# Antibody Fv variants against a Gemmatimonadota Rieske domain-containing protein

Target, a Rieske domain-containing protein from Gemmatimonadota (residues unprefixed): MRWRRNYDMVDQNQSHVWTRVAGLDQCAPGNLLGVEADGLRIVLANVDGTIYALEDQCSHQDLPLSDGYLEDDQVECIYHGARFDACTGTATALPGIKPVTTFNVDIRGGDIYVEIAG

Starting Fv (heavy chain H: and light chain L:, each numbered sequentially): VH: QVQLVQSGAEVKKPGASVKVSCKASGYTFDIYTDHWVRQAPGQGLEWMGRIIFSSAVTKYAPRLQDRVTMTRDTSTSTVYMELSSLRSEDTAVYYCARIEPDPDVGGISEMYWGQGTTVTVSS VL: DVVMTQSPLSLPVTLGQPASISCKSSQSLRQSVTSSKLNWFQQRPGQSPRRLIYKATNRDSGVPDRFSGSGSGTDFTLKISRVEAEDVGVYYCMQNRQLPLTFGQGTRLEIK

Folding the sequences together gives this model.
């Protein structure tokens, strides 16, 4: 089942690839980690042992979210204080109005995989 | 040019509270993160917490979270740090610091510091 | 909390000579393949702190090019290529990888 409108609108026939982006030990609880998969900039957020993946840019000014902090389940952009829910990408504090794209995550043998449209 | 001007020195007794202000001049944007850092005499720097100016969302250092409150006033571009139940070990210089994005160069931020406010707690 | 350890804590230097300050973190500060969340601050006598370096290697605006930062992961170095009289003060490293933000103990730089 597709959970994101962008996923459903991209291409019904497009293949999806799981790409290894990091070891789980590289993203400790409470941390953000910037990674790249197939040309996409992605920020990983470890919320109490659960890894979420979001597009690594603040929707307000195209600045990397990975420069910021994870505070509980919120990702904070250090450049102007926008905050986003790590699970949903929903903006939760001004100036962040537009949501940030999220990606499915799978943990395989201590490694973090992200599902990317191929 | 942004300048951060803090309120003046305070002398307090143990058990009292102190509220230090930090006012920005030349500020026209309400999107900033303001930090508070203190320094006891002859000691290093200790982070106390921060406030996101636009939303007033705060995070405090765990050692202080039961005693510290940070607030802001958008109409005066002022942030406040209040520390309650003062003890002699709270004697320090208290600094505010602001991180502001550079609108012309993505991924770079500017950092400004207030002049510091001396708080002395003595019996 | 991330523990930041500086060495040396006291650094007497002859004018015009290089100086080097080490900072070690209790856990990796790596933000990405190429950057780490480590900052260096200078505090001159009687003044507020001033940021010199961010992301381990980037000089802040207005910072002279005699200051440079290096390192990644857990081990970092601040270098001053030629110490000047105005460089007297205390230098702190600070991590901003996770909250709470934490500083090293400080390194006091003095002219011999």
């Amino acid at each position: 089942m597709r959970w994101r409108r962008n996923y459903d609108m991209v291409d019904q026939n497009q293949s999806h690839v799981w790409t290894r982006v990091a070891g789980l030990d590289q993203c400790a609880p409470g941390n953000l980690l910037g990674v790249e998969a197939d040309g996409l900039r992605i920020v990983l957020a470890n919320v109490d042992g659960t890894i979420y993946a979001l597009e690594d840019q603040c929707s307000h000014q195209d600045l990397p979210l990975s420069d910021g902090y994870l505070e509980d389940d919120q990702v904070e952009c250090i450049y102007h204080g926008a905050r986003f829910d790590a699970c949903t990408g929903t903006a939760t504090a001004l100036p962040g109005i537009k949501p940030v794209t999220t990606f499915n995550v799978d943990i395989r043998g201590g490694d973090i995989y992200v599902e990317i449209a191929g | 040019q942004v300048q951060l001007v803090q309120s003046g020195a305070e002398v307090k007794k143990p058990g009292a509270s102190v509220k230090v202000s930090c006012k920005a001049s030349g500020y026209t944007f309400d999107i900033y993160t303001d930090h508070w850092v203190r320094q006891a005499p002859g000691q290093g720097l200790e982070w106390m917490g921060r406030i996101i100016f636009s939303s007033a969302v705060t995070k405090y250092a765990p050692r202080l979270q039961d005693r510290v409150t940070m607030t802001r006033d958008t109409s005066t571009s002022t942030v406040y740090m209040e520390l309650s139940s003062l003890r002699s070990e709270d004697t320090a210089v208290y600094y505010c610091a602001r991180i502001e994005p550079d609108p012309d160069v993505g991924g770079i931020s500017e950092m400004y510091w207030g002049q510091g406010t001396t708080v002395t707690v003595s019996s | 909390d991330v523990v930041m350890t500086q060495s040396p804590l006291s650094l007497p230097v002859t004018l015009g000579q290089p100086a080097s300050i080490s900072c070690k973190s209790s856990q990796s500060l790596r933000q990405s393949v190429t950057s780490s969340k480590l900052n260096w601050f200078q505090q001159r006598p009687g003044q507020s702190p001033r940021r010199l370096i961010y992301k381990a290697t980037n000089r802040d605006s207005g910072v002279p090019d005699r200051f440079s930062g290096s390192g990644s992961g857990t081990d970092f170095t601040l270098k001053i290529s030629r110490v000047e009289a105005e460089d007297v003060g205390v230098y702190y490293c600070m991590q901003n990888r996770q909250l709470p933000l934490t500083f090293g103990q400080g390194t006091r730089l003095e002219i011999k």

All structures and outcomes described here were predicted by a model, and none was tested experimentally.

## 1. Variant H:p.Ile108Phe

H:Ile108, in CDR-H3, had no stable contact with the target. Its replacement by phenylalanine was neutral in silico, and the starting design remained the incumbent. The aromatic ring found no partner either, which probably explained the indifference.

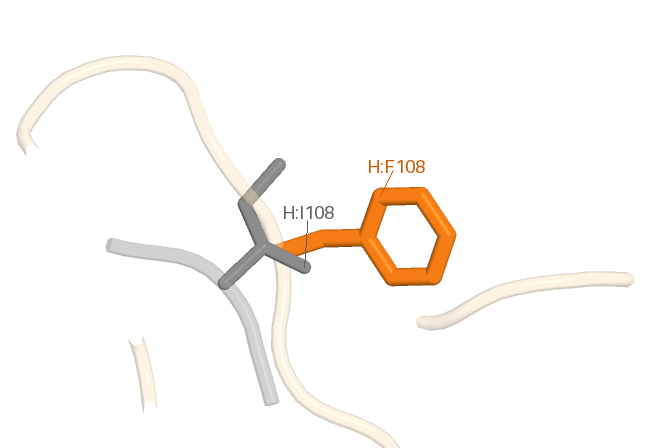
H:p.Ile108Phe is overlaid on the new pose, with the old side chain gray and the new one orange; target residues, otherwise blue, are too distant to appear. Only one of the repeated predictions is pictured each time, with dashes for its possible hydrogen bonds; the discussion ignores those that don't recur across predictions.

## 2. Variant H:p.Pro101Ala

H:Pro101, in CDR-H3, rested against Tyr79 in a target loop. Alanine left the prediction essentially unchanged and was not kept. It still reached Tyr79, suggesting that this contact did not need the proline ring.

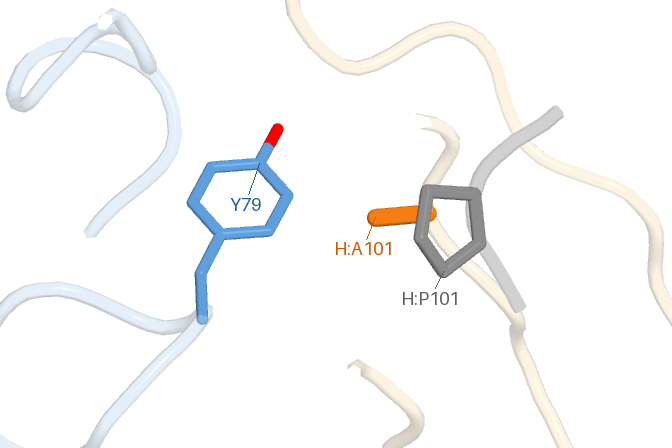
H:p.Pro101Ala is overlaid on the new pose beside target Tyr79.

## 3. Variant H:p.Ser55Phe/L:p.Lys37Tyr/L:p.Arg97Lys

H:Ser55, in CDR-H2, had no consistent partner. L:Lys37, in CDR-L1, lay against Asp67 and hydrogen-bonded to the backbone of Ser66, Asp67 and Gly68. L:Arg97, in CDR-L3, touched Asn31 and bonded to the Leu32 backbone.

The variant underperformed severely in silico and was dropped. It could not be placed reliably on the target. Tyrosine may have failed to reproduce the several hydrogen bonds of lysine's ammonium group, but no single replacement could be blamed.

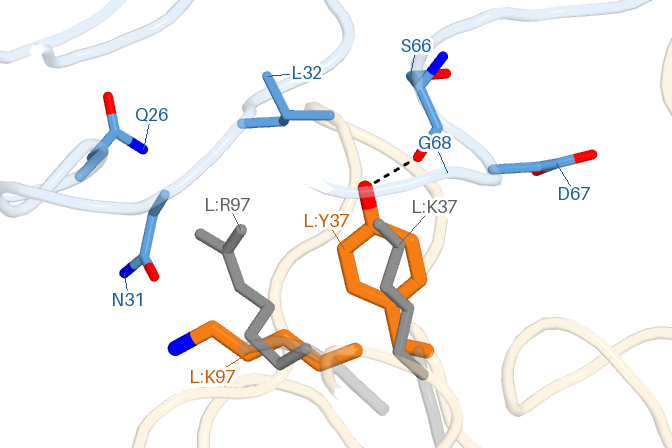
L:p.Lys37Tyr/L:p.Arg97Lys is shown with target Asn31, Leu32 and Ser66 to Gly68.

## 4. Variant H:p.Arg50Asn/H:p.Ile52Leu/H:p.Pro101Gly

In CDR-H2, H:Arg50 formed a salt bridge with Glu76 and H:Ile52 sat against Gly81, while H:Pro101 met Tyr79. The predicted effect of replacing all three was strongly negative, so the incumbent stood. No trustworthy pose emerged. Neutral asparagine could not have kept the salt bridge, and glycine may have loosened CDR-H3, although the contributions were not separated.

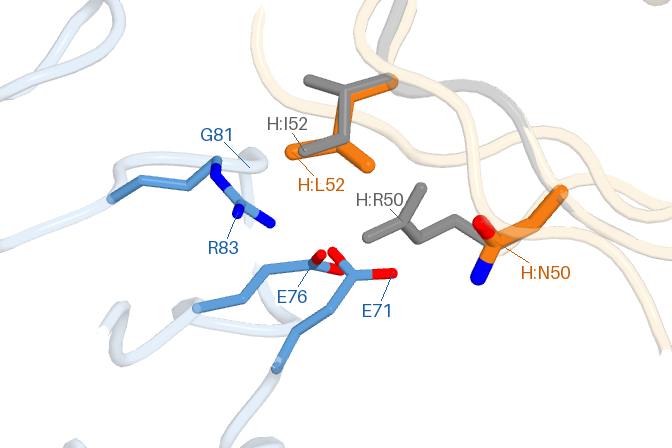
H:p.Arg50Asn/H:p.Ile52Leu is superimposed on the earlier pose near target Glu71, Glu76, Gly81 and Arg83.

## 5. Variant H:p.Thr33Lys/H:p.Ile99Ala/H:p.Ser109Ala

H:Thr33 in CDR-H1, like H:Ile99 and H:Ser109 in CDR-H3, made no persistent target contact. This combination underperformed in silico and was set aside. Its placement was uncertain, and the original contacts did not explain the loss; these residues may have supported the loops' shape.

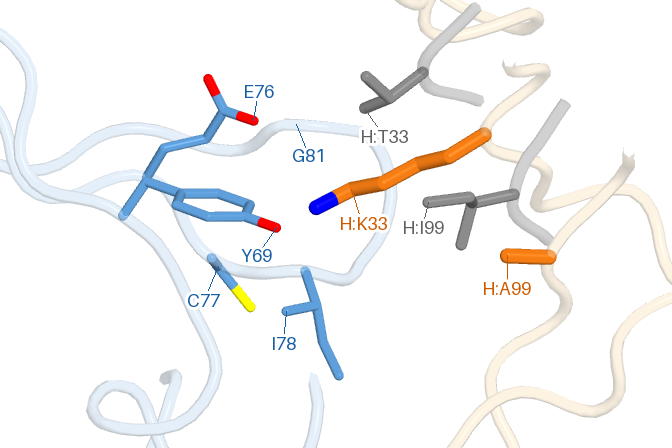
H:p.Thr33Lys/H:p.Ile99Ala appears with target Tyr69, Glu76 to Ile78 and Gly81.

## 6. Variant L:p.Arg97Ile

L:Arg97 lay along a target strand, touching Asn31 and hydrogen-bonding to the Leu32 backbone. The isoleucine variant outperformed the starting design in silico and became the incumbent.

L:Ile97 kept the Asn31 contact without the Leu32 bond. Two hydrogen bonds appeared nearby, linking the L:Ser28 backbone to Asn31 and L:Gln98 to the Pro29 backbone. The compact, β-branched side chain plausibly let both light-chain loops settle against this region.

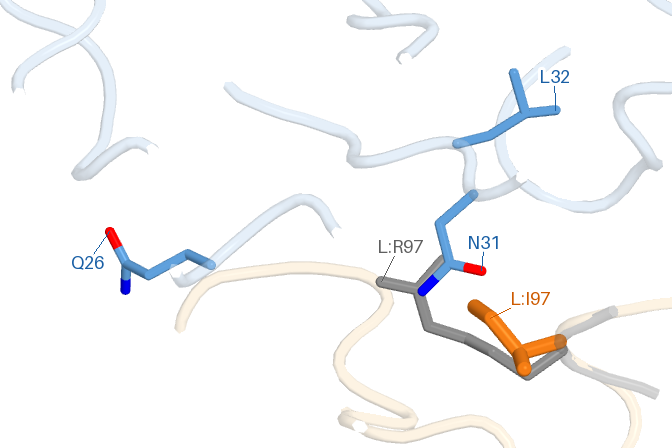
L:p.Arg97Ile is shown with target Gln26, Asn31 and Leu32.

## 7. Variant H:p.Lys59Arg

H:Lys59, in CDR-H2, formed a salt bridge with Glu71. Arginine had a positive predicted effect and was carried forward. It lay against Glu71 and paired with both Glu71 and Glu76. Its broad guanidinium group seemed suited to spanning the two acidic strand residues, despite the nearby positive charge of target Arg83.

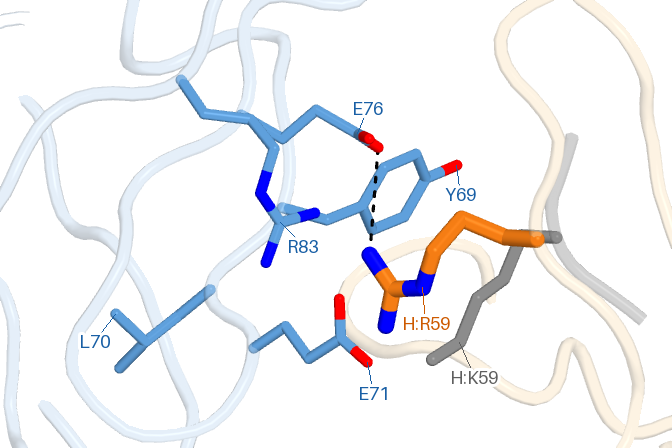
H:p.Lys59Arg appears among target Tyr69, Leu70, Glu71, Glu76 and Arg83.

## 8. Variant L:p.Leu101Trp

L:Leu101, in CDR-L3, made a nonpolar contact with Tyr69. With tryptophan there, the variant outperformed the incumbent in silico and succeeded it.

L:Trp101 hydrogen-bonded to Tyr69. Elsewhere, L:Arg30 gained contact with Gln26, and L:Lys37 lost its packing against Asp67. The benefit may have come from the indole, which offers tyrosine a hydrogen-bond donor while remaining largely hydrophobic.

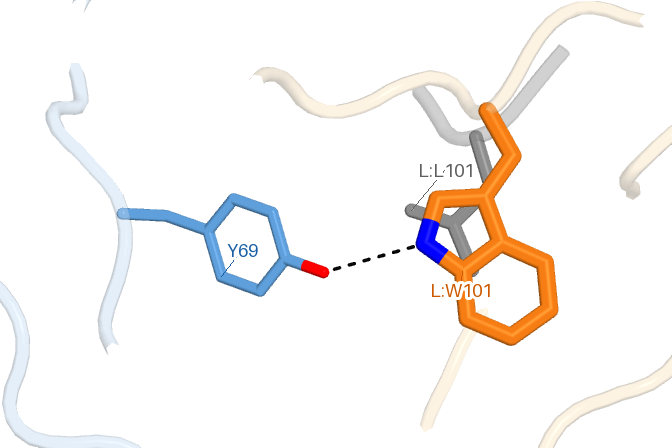
L:p.Leu101Trp is shown beside target Tyr69.

## 9. Variant H:p.Ile108Leu

H:Ile108 still lacked a regular target partner. Leucine made no appreciable difference in silico, so isoleucine stayed. Like phenylalanine, it formed no lasting contact, consistent with a position outside the interface.

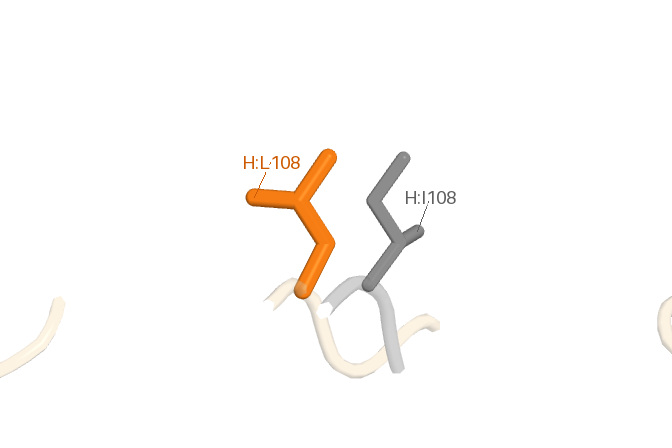
H:p.Ile108Leu is shown with no target residue near enough to draw.

## 10. Variant L:p.Ile97Leu

L:Ile97 rested against Asn31. Exchanging it for its isomer had a strongly negative predicted effect, and the incumbent was retained.

Leucine still touched Asn31, and L:Lys37 regained its packing against Asp67. However, L:Gln27 lost its Ala28 contact and its bond to the Pro29 backbone, and the bond between L:Ser28 and Asn31 disappeared. Side-chain shape at L:97, more than hydrophobicity alone, therefore seemed to govern how neighbouring CDR-L1 sat.

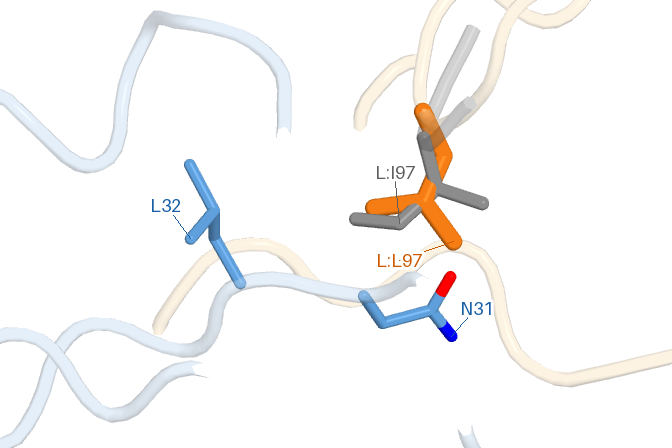
L:p.Ile97Leu appears with target Asn31 and Leu32.

## 11. Variant L:p.Ser28Ala

L:Ser28, in CDR-L1, hydrogen-bonded to Asn31 through its backbone. Alanine underperformed by a wide margin in silico and was discarded.

L:Ala28 only grazed Asn31, although H:Ile31 gained contact with His80 and L:Lys37 gained bonds to the Ser66 and Gly68 backbone. Because the lost bond involved the binder's main chain, the serine hydroxyl probably acted indirectly, perhaps by holding the loop in shape.

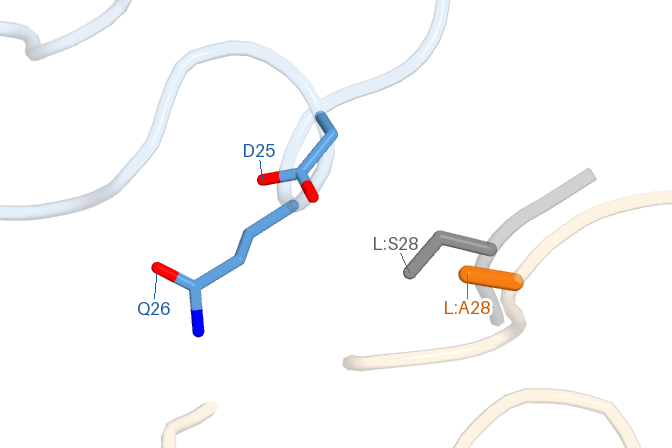
L:p.Ser28Ala is shown near target Asp25 and Gln26.

## 12. Variant H:p.Arg59Lys/L:p.Asn96Asp/L:p.Gln98Arg

H:Arg59 touched Glu71 and formed a salt bridge with it, close to Arg83. In CDR-L3, the L:Asn96 backbone bonded to Tyr69, while L:Gln98 lay against Gly30 and bonded to Asn31 and the Pro29 backbone. The predicted effect was large and negative, and none of the replacements was kept.

H:Lys59 touched Glu71 without the salt bridge, L:Asp96 merely brushed Tyr69, and L:Arg98 preserved the glutamine's contacts. Other CDR-H2 contacts rearranged, L:Gln27 lost Ala28, and L:Lys55 gained a salt bridge with Asp67. Weaker interactions at Glu71 and Tyr69 were plausible causes, though neither was isolated.

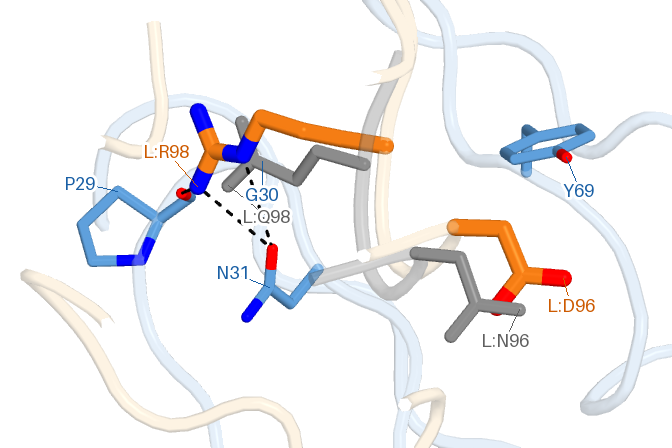
L:p.Asn96Asp/L:p.Gln98Arg appears with target Pro29, Gly30, Asn31 and Tyr69.

## 13. Variant H:p.Pro101Tyr/L:p.Arg30Leu/L:p.Val33Pro

H:Pro101 contacted Tyr79; in CDR-L1, L:Arg30 leaned on Gln26 and L:Val33 skimmed Gly34. Together the replacements outperformed the incumbent in silico, and all three were adopted.

Each new residue kept its predecessor's contact, leaving the gain unexplained. Aromatic packing against Tyr79, a better fit at Gln26 or a proline-stiffened CDR-L1 could have contributed, but none could be credited alone.

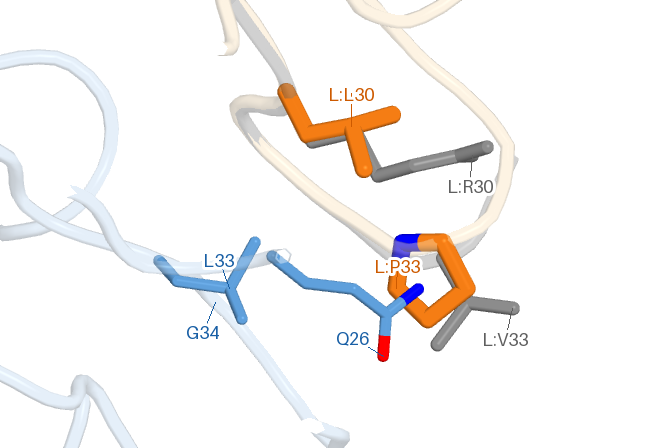
L:p.Arg30Leu/L:p.Val33Pro is shown with target Gln26, Leu33 and Gly34.

## 14. Variant L:p.Gln98Arg

L:Gln98 still touched Gly30 and bonded to Asn31 and the Pro29 backbone. Introduced alone, arginine had a negative predicted effect and was not retained.

It kept the Pro29 and Gly30 contacts but lost the Asn31 bond, while L:Gln27 lost its bond to Pro29. The longer, charged side chain may have fitted this network less well, although it had kept the Asn31 bond in the different background of variant 12.

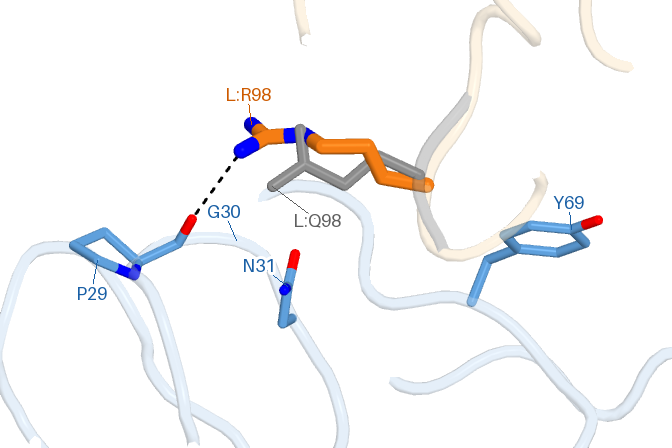
L:p.Gln98Arg appears beside target Pro29, Gly30, Asn31 and Tyr69.

## 15. Variant H:p.Ser54Glu

H:Ser54, in CDR-H2, made only glancing contact with Tyr79. Glutamate performed about equally in silico, leaving the incumbent in place. It had no stable partner, and its charge was presumably accommodated by solvent.

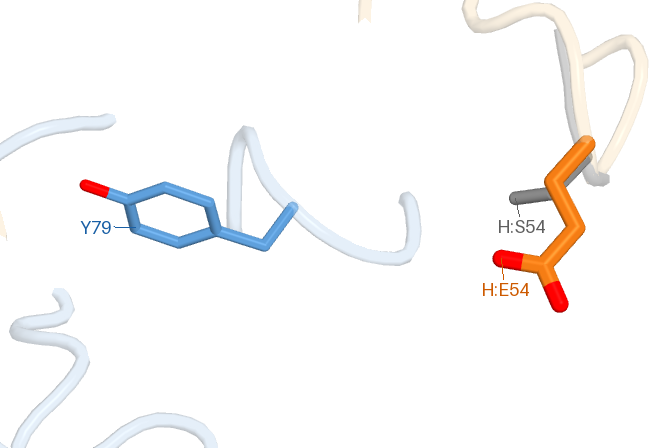
H:p.Ser54Glu is shown near target Tyr79.

## 16. Variant L:p.Leu99Val

L:Leu99, in CDR-L3, packed against Tyr69. The valine variant underperformed in silico, so leucine stayed. Valine still met Tyr69, L:Trp101 gained packing against that residue, and L:Lys37 gained a bond to the Ser66 backbone. These contacts did not account for the decline, though the shorter side chain may have covered the ring less well.

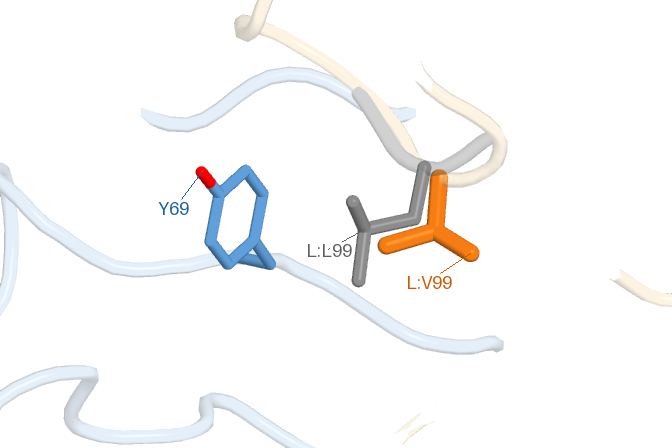
L:p.Leu99Val appears beside target Tyr69.

## The resulting design and what the predictions favored

The best design overall was variant 13: VH: QVQLVQSGAEVKKPGASVKVSCKASGYTFDIYTDHWVRQAPGQGLEWMGRIIFSSAVTRYAPRLQDRVTMTRDTSTSTVYMELSSLRSEDTAVYYCARIEYDPDVGGISEMYWGQGTTVTVSS VL: DVVMTQSPLSLPVTLGQPASISCKSSQSLLQSPTSSKLNWFQQRPGQSPRRLIYKATNRDSGVPDRFSGSGSGTDFTLKISRVEAEDVGVYYCMQNIQLPWTFGQGTRLEIK

It carried H:p.Lys59Arg/H:p.Pro101Tyr/L:p.Arg30Leu/L:p.Val33Pro/L:p.Arg97Ile/L:p.Leu101Trp. It far outperformed the starting design in silico, and its interface was predicted with confidence.

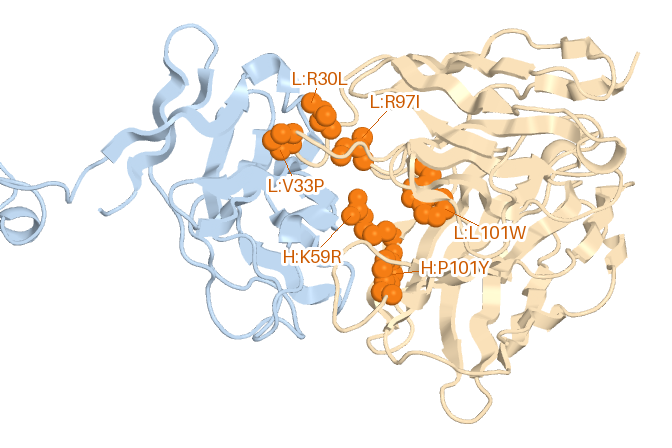
The final complex is shown with the target pale blue, the binder pale orange and side chains differing from the start as orange spheres.

Around target Pro29 to Asn31, the predictions favored a precise fit: β-branched isoleucine at L:97, serine at L:28 and glutamine at L:98. At Tyr69 they preferred leucine at L:99 for packing and tryptophan at L:101 for hydrogen bonding. The acidic pair Glu71 and Glu76 was best met by arginine at H:59, alongside H:Arg50.

H:Arg50 and L:Lys37, which bonded to the backbone around Asp67, appeared worth preserving, although each was replaced only in combination. H:Tyr101, L:Leu30 and L:Pro33 were likewise supported only as a group. The replacements tried at H:54 and H:108 mattered little.

The predictions argued against leucine at L:97, alanine at L:28, arginine at L:98 and valine at L:99. Near Asn31 and Tyr69, even conservative replacements carried a predicted cost, so shape mattered there as well as chemical class.